Student: The target is a DUF7053 domain-containing protein from Nectriaceae.

Target sequence: MRSQHRTVVSIPIPGTLPPHIVVAFLQTYAPTLRHNEHVVGFDDIPCDPSITASDPFFGPWDASVRSFQVHEVTQLIPGVNRSVKWPVVFQCIPDGICSRADHYIGTIVWARWTVRRRDAGSPTHSDSTTSSSSTEPGDEWELFEEVLTDANTMMMPFTARVIDKVHNQISQRVVDEAFKAYMNGTLYQ

Starting minibinder: MTKAQGESMAAMFIGQMLKAAKMFNAEAAKDLEKQLQAVLKDKGLSNAQKMKKGYKLATKFFKDD

Predicted starting complex, target first:
Amino acid sequence: MRSQHRTVVSIPIPGTLPPHIVVAFLQTYAPTLRHNEHVVGFDDIPCDPSITASDPFFGPWDASVRSFQVHEVTQLIPGVNRSVKWPVVFQCIPDGICSRADHYIGTIVWARWTVRRRDAGSPTHSDSTTSSSSTEPGDEWELFEEVLTDANTMMMPFTARVIDKVHNQISQRVVDEAFKAYMNGTLYQ
Amino acid sequence: MTKAQGESMAAMFIGQMLKAAKMFNAEAAKDLEKQLQAVLKDKGLSNAQKMKKGYKLATKFFKDD
Repeated sequence: MRSQHRTVVSIPIPGTLPPHIVVAFLQTYAPTLRHNEHVVGFDDIPCDPSITASDPFFGPWDASVRSFQVHEVTQLIPGVNRSVKWPVVFQCIPDGICSRADHYIGTIVWARWTVRRRDAGSPTHSDSTTSSSSTEPGDEWELFEEVLTDANTMMMPFTARVIDKVHNQISQRVVDEAFKAYMNGTLYQ
Repeated sequence: MTKAQGESMAAMFIGQMLKAAKMFNAEAAKDLEKQLQAVLKDKGLSNAQKMKKGYKLATKFFKDD
């Protein structure tokens, strides 16, 4: 039996960090792997061109499609670690990236990162007044990540907790790294 | 599926449960970790029994009374 879980992450982008720099940074792909605390390495692997045709999550095949073999150390019991490997496929989209990871134990994770304007002052109820004078327009951008996880139903309570925490950490750390690199001038090099 | 593959799958399932518990509260998960280790090492349990026992222990850990 299979279940699905949706994770949503919103990370504010500092006003001094241009949003197009964050998009370009995401589109290098490696930052999202580098900031997964359990990932110890990854290698380019040949991409199966049929993956975009067989999975409607992706757009049509293009030159941005890249595949990696990810190396993760998973602690199975105290003092015993198991090195596991899983493939991930990335593709660029106009405002970010999307990915599919076929994890171990039959778990599939689809993720989409987009850089977008943060919806400041738009309450769920219409009884709040949104004032443009109290909002800093153009300074309120966010990294938005949407994750869909498909996994064994029995395992979903545990898998969902891991995905929620890991993806919040990844997205926050990606923004933090992009900001530090931008302020240090290394993103231009 | 071979017996070795079944043993690997049981360890992977229990490992994921433990990973979730440690991410929730690493200090509180220390007792669960010992219990799950004992389950994995129990030669008297089939792989299905290991998974069932591990699942029961892990779900109890996340339950508030």

All structures and binding effects discussed here are computed predictions, not measurements.

The first round is A20L, in the binder's first helix. What happens?

Tutor: A20 rests against target F158. With leucine, the modelled interaction gets stronger, and this becomes the reference, the design to beat. L20 reaches target F158, T159 and V162, and the binder shifts, bringing its F24 against target R161 and V162. The longer side chain probably fills space that alanine leaves empty.

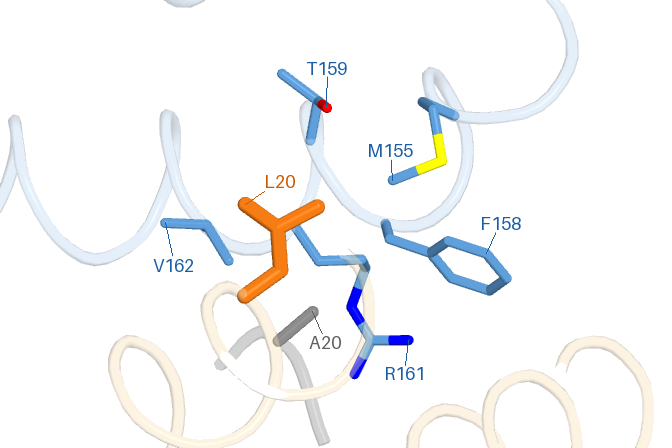
A20L beside target F158, T159 and V162, with the old side chain gray, the new one orange and target residues blue. Only one of the repeated predictions is pictured each time, with dashes for its possible hydrogen bonds; only those that persist from model to model count as bonds in the text.

Student: What about E33I, in helix 2?

Tutor: E33 only grazes target Q75. The variant scores far below the reference. I33 finds no lasting contact, the binder moves, and its K22 loses a hydrogen bond to target Q75. A branched, nonpolar residue may suit this polar edge poorly.

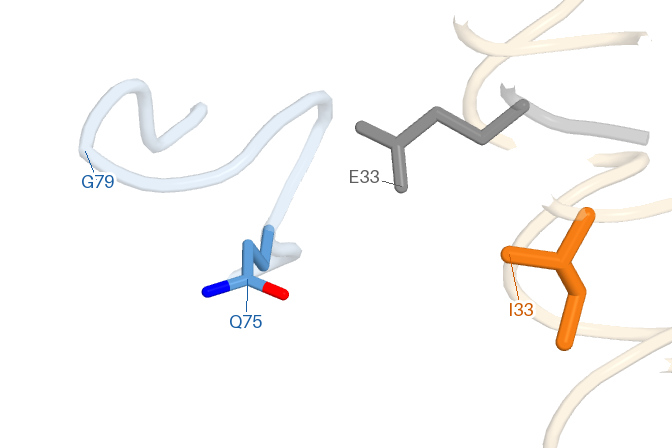
E33I with target Q75 and G79.

Student: Binder M23, in helix 1, lies against target H38 and V162. How does M23K fare?

Tutor: Predicted affinity is much lower. Lysine keeps both neighbours and adds a salt bridge to target E72, while binder K22 loses its hydrogen bond to Q75. Partly burying a charge beside valine may cost more than the salt bridge returns.

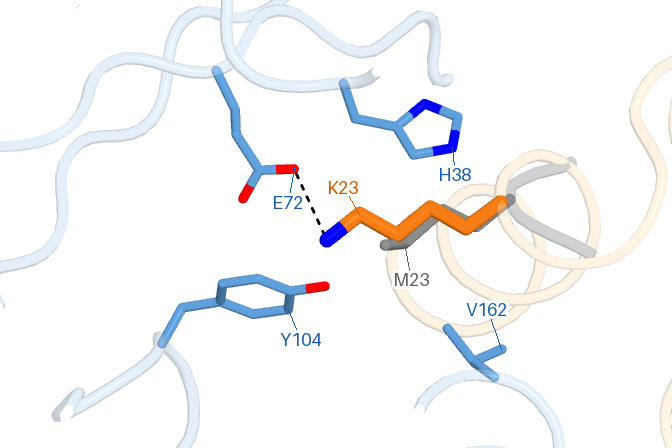
M23K with target H38, E72, Y104 and V162.

Student: And L20G, at the position touching target F158, T159 and V162?

Tutor: It is expected to hurt badly, so leucine stays. Glycine only skims the target helix, the pose changes, and binder F24 leaves target V162. Losing the side chain likely opens a gap, and glycine's flexibility may also loosen helix 1.

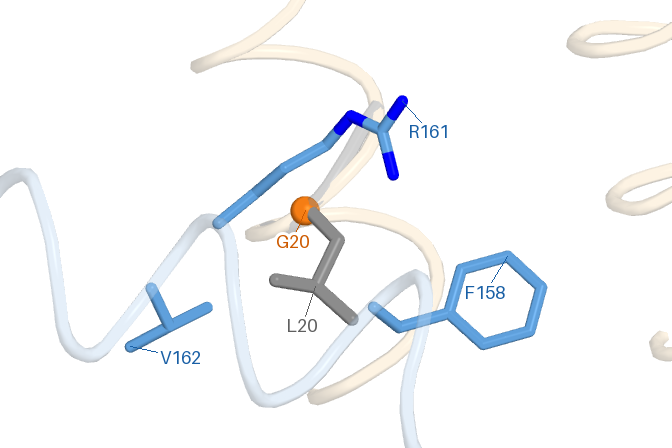
L20G near target F158, R161 and V162, with the old binder laid onto the new pose.

Student: Binder A11, in helix 1, brushes target L76 and I77. What does A11F do?

Tutor: The modelled interaction gets weaker. The ring meets target L76 and R82, and binder L18 and Q37 also gain contact with L76, but the hydrogen bond from binder K22 to Q75 disappears. That rearrangement may be a poor trade, despite the added packing.

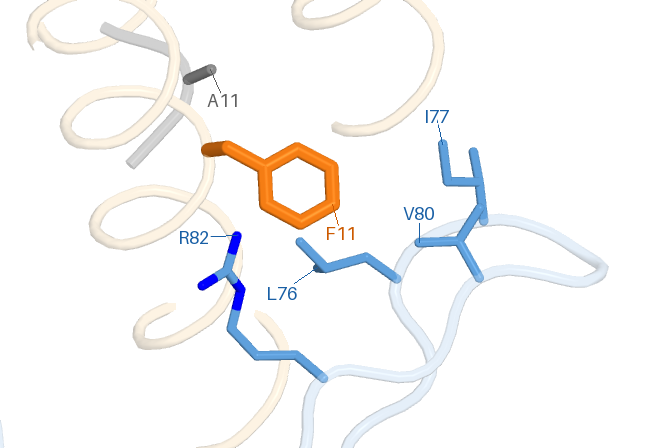
A11F with target L76, I77, V80 and R82.

Student: How about F62W, in helix 3?

Tutor: F62 sits against target F158, R161 and V162, with a backbone hydrogen bond to R161. Tryptophan scores far below it. Those contacts all survive, but binder F24 loses target V162, which suggests that the larger ring crowds its neighbours.

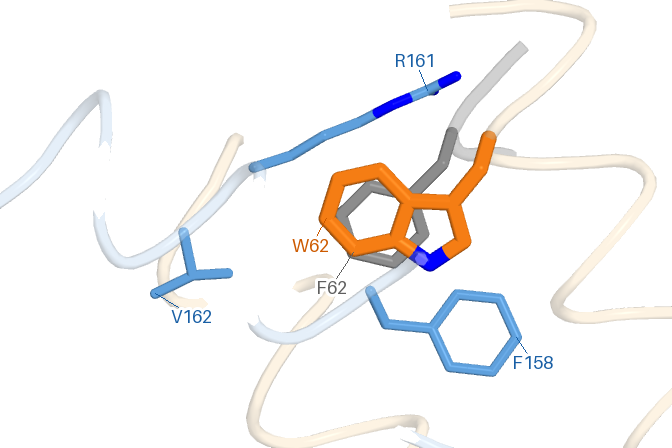
F62W with target F158, R161 and V162.

Student: Binder I14, in helix 1, has no consistent contact with the target. What comes of I14A?

Tutor: Predicted affinity is far lower, and the binder can no longer be placed reliably. Target contacts don't explain this. Isoleucine may support the binder's own fold.

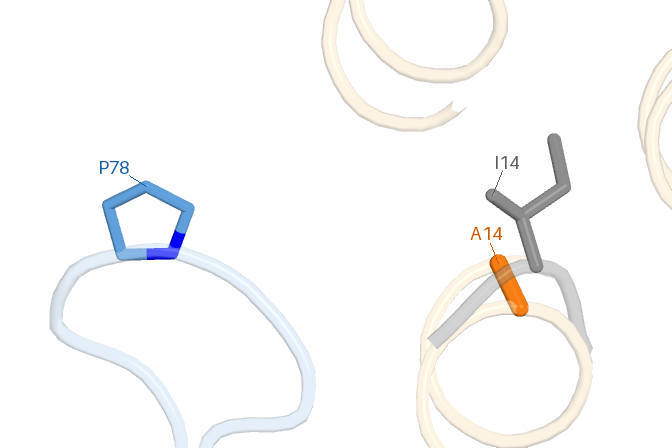
I14A with target P78.

Student: What happens with Y55L/F62L, both in helix 3?

Tutor: Y55 lies on target M154 and F158 and hydrogen-bonds to the M154 backbone, while F62 covers target F158, R161 and V162. The pair is expected to hurt greatly. No dependable binding arrangement emerges. Leucines probably cannot replace the broad aromatic surfaces around F158, though neither substitution can be blamed separately.

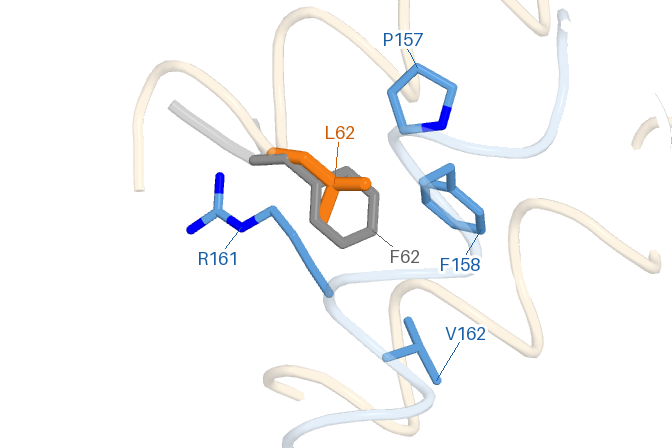
F62L with target P157, F158, R161 and V162.

Student: Back at binder A11, with its light touch on target L76 and I77, what about A11Y?

Tutor: It scores about level with the reference, so alanine stays. Tyrosine settles against target I77, whereas phenylalanine meets L76 and R82. Bulk alone therefore seems not to be the problem here, and where the ring sits may matter more.

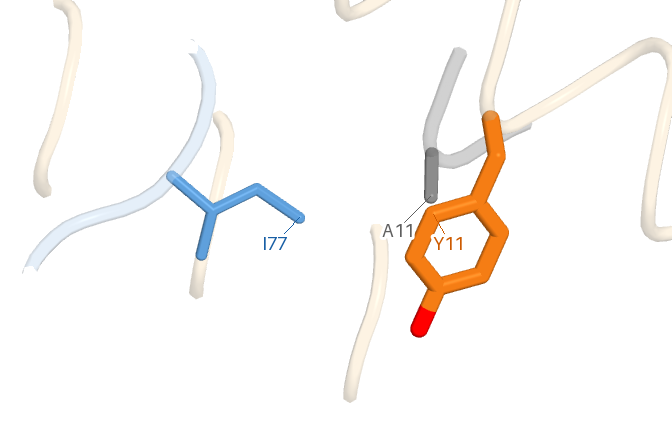
A11Y with target I77.

Student: And K19T, in helix 1?

Tutor: K19 forms a salt bridge with target E72, touches T74 and Y104, and hydrogen-bonds to Y104. With threonine, predicted affinity is higher, so K19T joins A20L in the reference. T19 lies against target T74 and hydrogen-bonds to it and to the Q75 backbone. Binder I14 now meets target P78, and binder E33 hydrogen-bonds to the G79 backbone. A short polar side chain plausibly lets this target strand and loop fit more snugly.

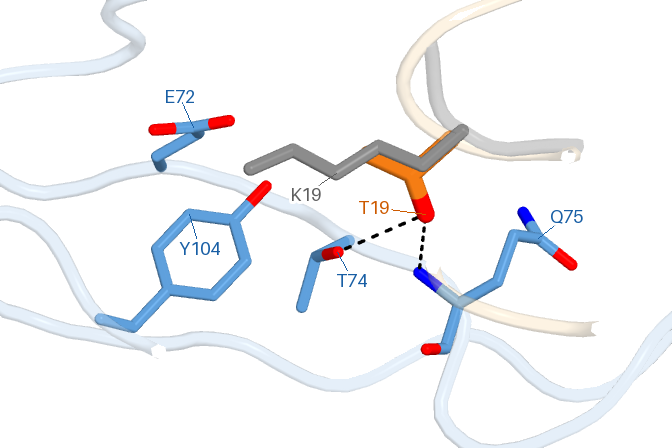
K19T with target E72, T74, Q75 and Y104.

Student: Binder S8, also in helix 1, makes no lasting target contact. How does S8M do?

Tutor: It scores above the reference and is carried forward. M8 just brushes target I77, and binder T19 loses its hydrogen bond to T74, so the contacts explain little. Methionine favors helices more than serine does, which might contribute.

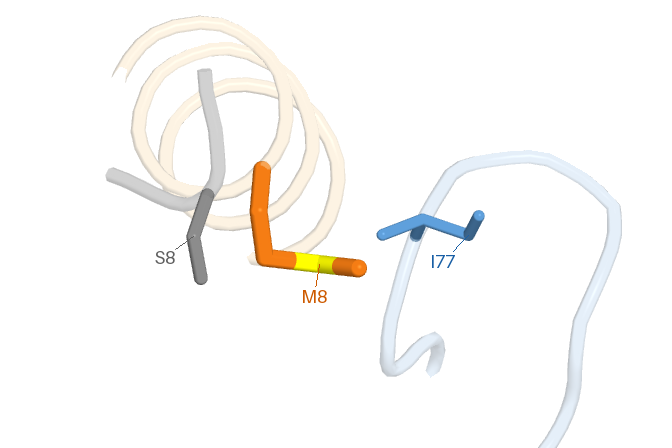
S8M with target I77.

Student: What about L36F/D65N?

Tutor: L36, in helix 2, has no stable partner on the target, and D65, at the binder's tail, grazes target R161. The modelled interaction gets stronger, and both enter the reference. F36 now rests on target P78, while N65 still only grazes R161. Aromatic rings often pair well with proline, making that a plausible cause, but this round cannot separate the two substitutions.

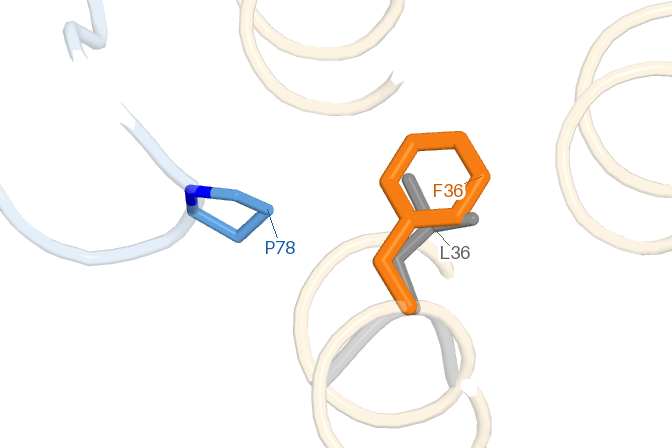
L36F with target P78.

Student: Binder L20 still contacts target F158, T159 and V162. What does L20Q change?

Tutor: Predicted affinity is essentially unchanged, and the reference keeps leucine. Glutamine holds on to F158 and V162 and hydrogen-bonds to T159, while binder F13 loses target M155. Taken with alanine and glycine, this suggests that position 20 needs enough side chain to fill the space, though it need not be wholly nonpolar.

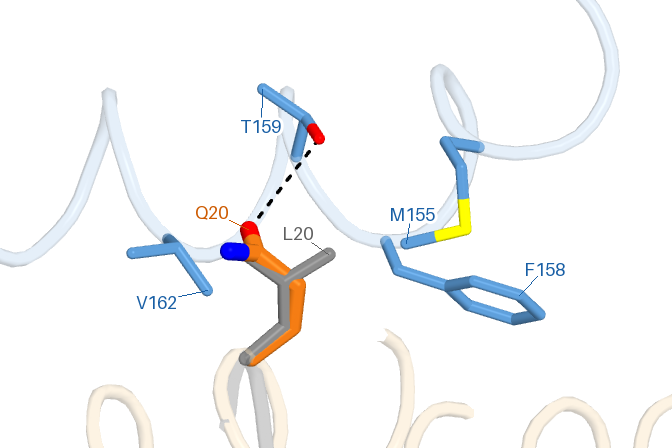
L20Q with target M155, F158, T159 and V162.

Student: Binder N25, in the loop after helix 1, lightly touches target K165. How does N25Y fare?

Tutor: It scores far below the reference. With no trustworthy placement of the binder, contacts cannot tell us why. Asparagine readily adopts turn conformations that are less comfortable for tyrosine, so the loop may be disturbed.

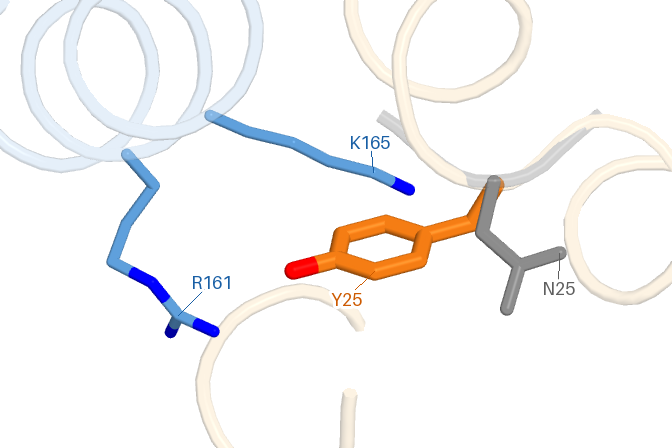
N25Y near target R161 and K165, with the variant laid onto the earlier design's pose.

Student: And L18I, in helix 1?

Tutor: L18 nestles against target Q75 and P78. The substitution is expected to hurt, so leucine remains. Isoleucine keeps both partners, and binder T19 and E33 gain hydrogen bonds to target T74 and Q75 respectively, but binder K22 no longer rests on Q75. The contacts give no clear cause. Branching next to the backbone may fit the helix or this surface less well.

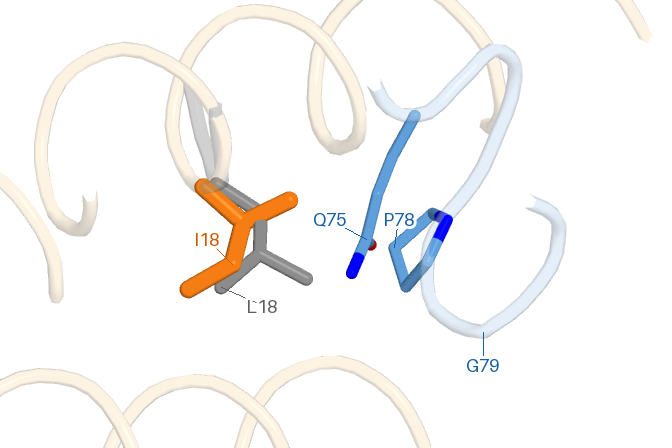
L18I with target Q75, P78 and G79.

Student: Which design is best overall?

Tutor: The one carrying S8M/K19T/A20L/L36F/D65N. It scores far above the start, and its interface is predicted with confidence.

Final sequence: MTKAQGEMMAAMFIGQMLTLAKMFNAEAAKDLEKQFQAVLKDKGLSNAQKMKKGYKLATKFFKDN

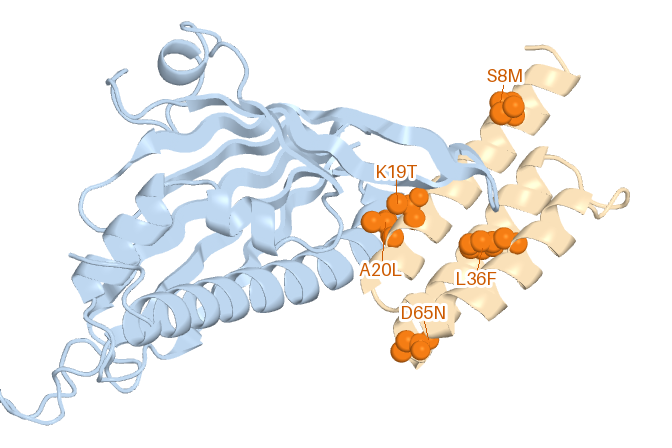
The whole final complex, with the target pale blue, the binder pale orange and side chains that differ from the start as orange spheres.

Student: So what does this target want from a binder?

Tutor: The predictions favor covering two surfaces. One is the target helix from M154 to K165, where binder M17, L20, Y55, A58 and F62 surround F158, and binder M23 and F24 meet V162. Here they favor leucine or glutamine at 20, methionine over lysine at 23, and keeping the aromatic pair Y55 and F62, without enlarging the latter to tryptophan.

The other is the target strand and loop from T74 to G79. There they favor a short polar threonine at 19, leucine at 18 and glutamate at 33, with binder I14, F36 and L40 forming a nonpolar surface against target P78. F36 is supported only together with N65. Methionine is preferred to serine at 8, despite its faint contact.

The predictions argue against tiny residues at 20, and find no benefit in an aromatic ring at 11. They also favor keeping I14 and N25, which may help shape the binder itself. Above all, avoid judging a substitution by its new contacts alone: an added salt bridge or hydrogen bond can still come with lower predicted affinity.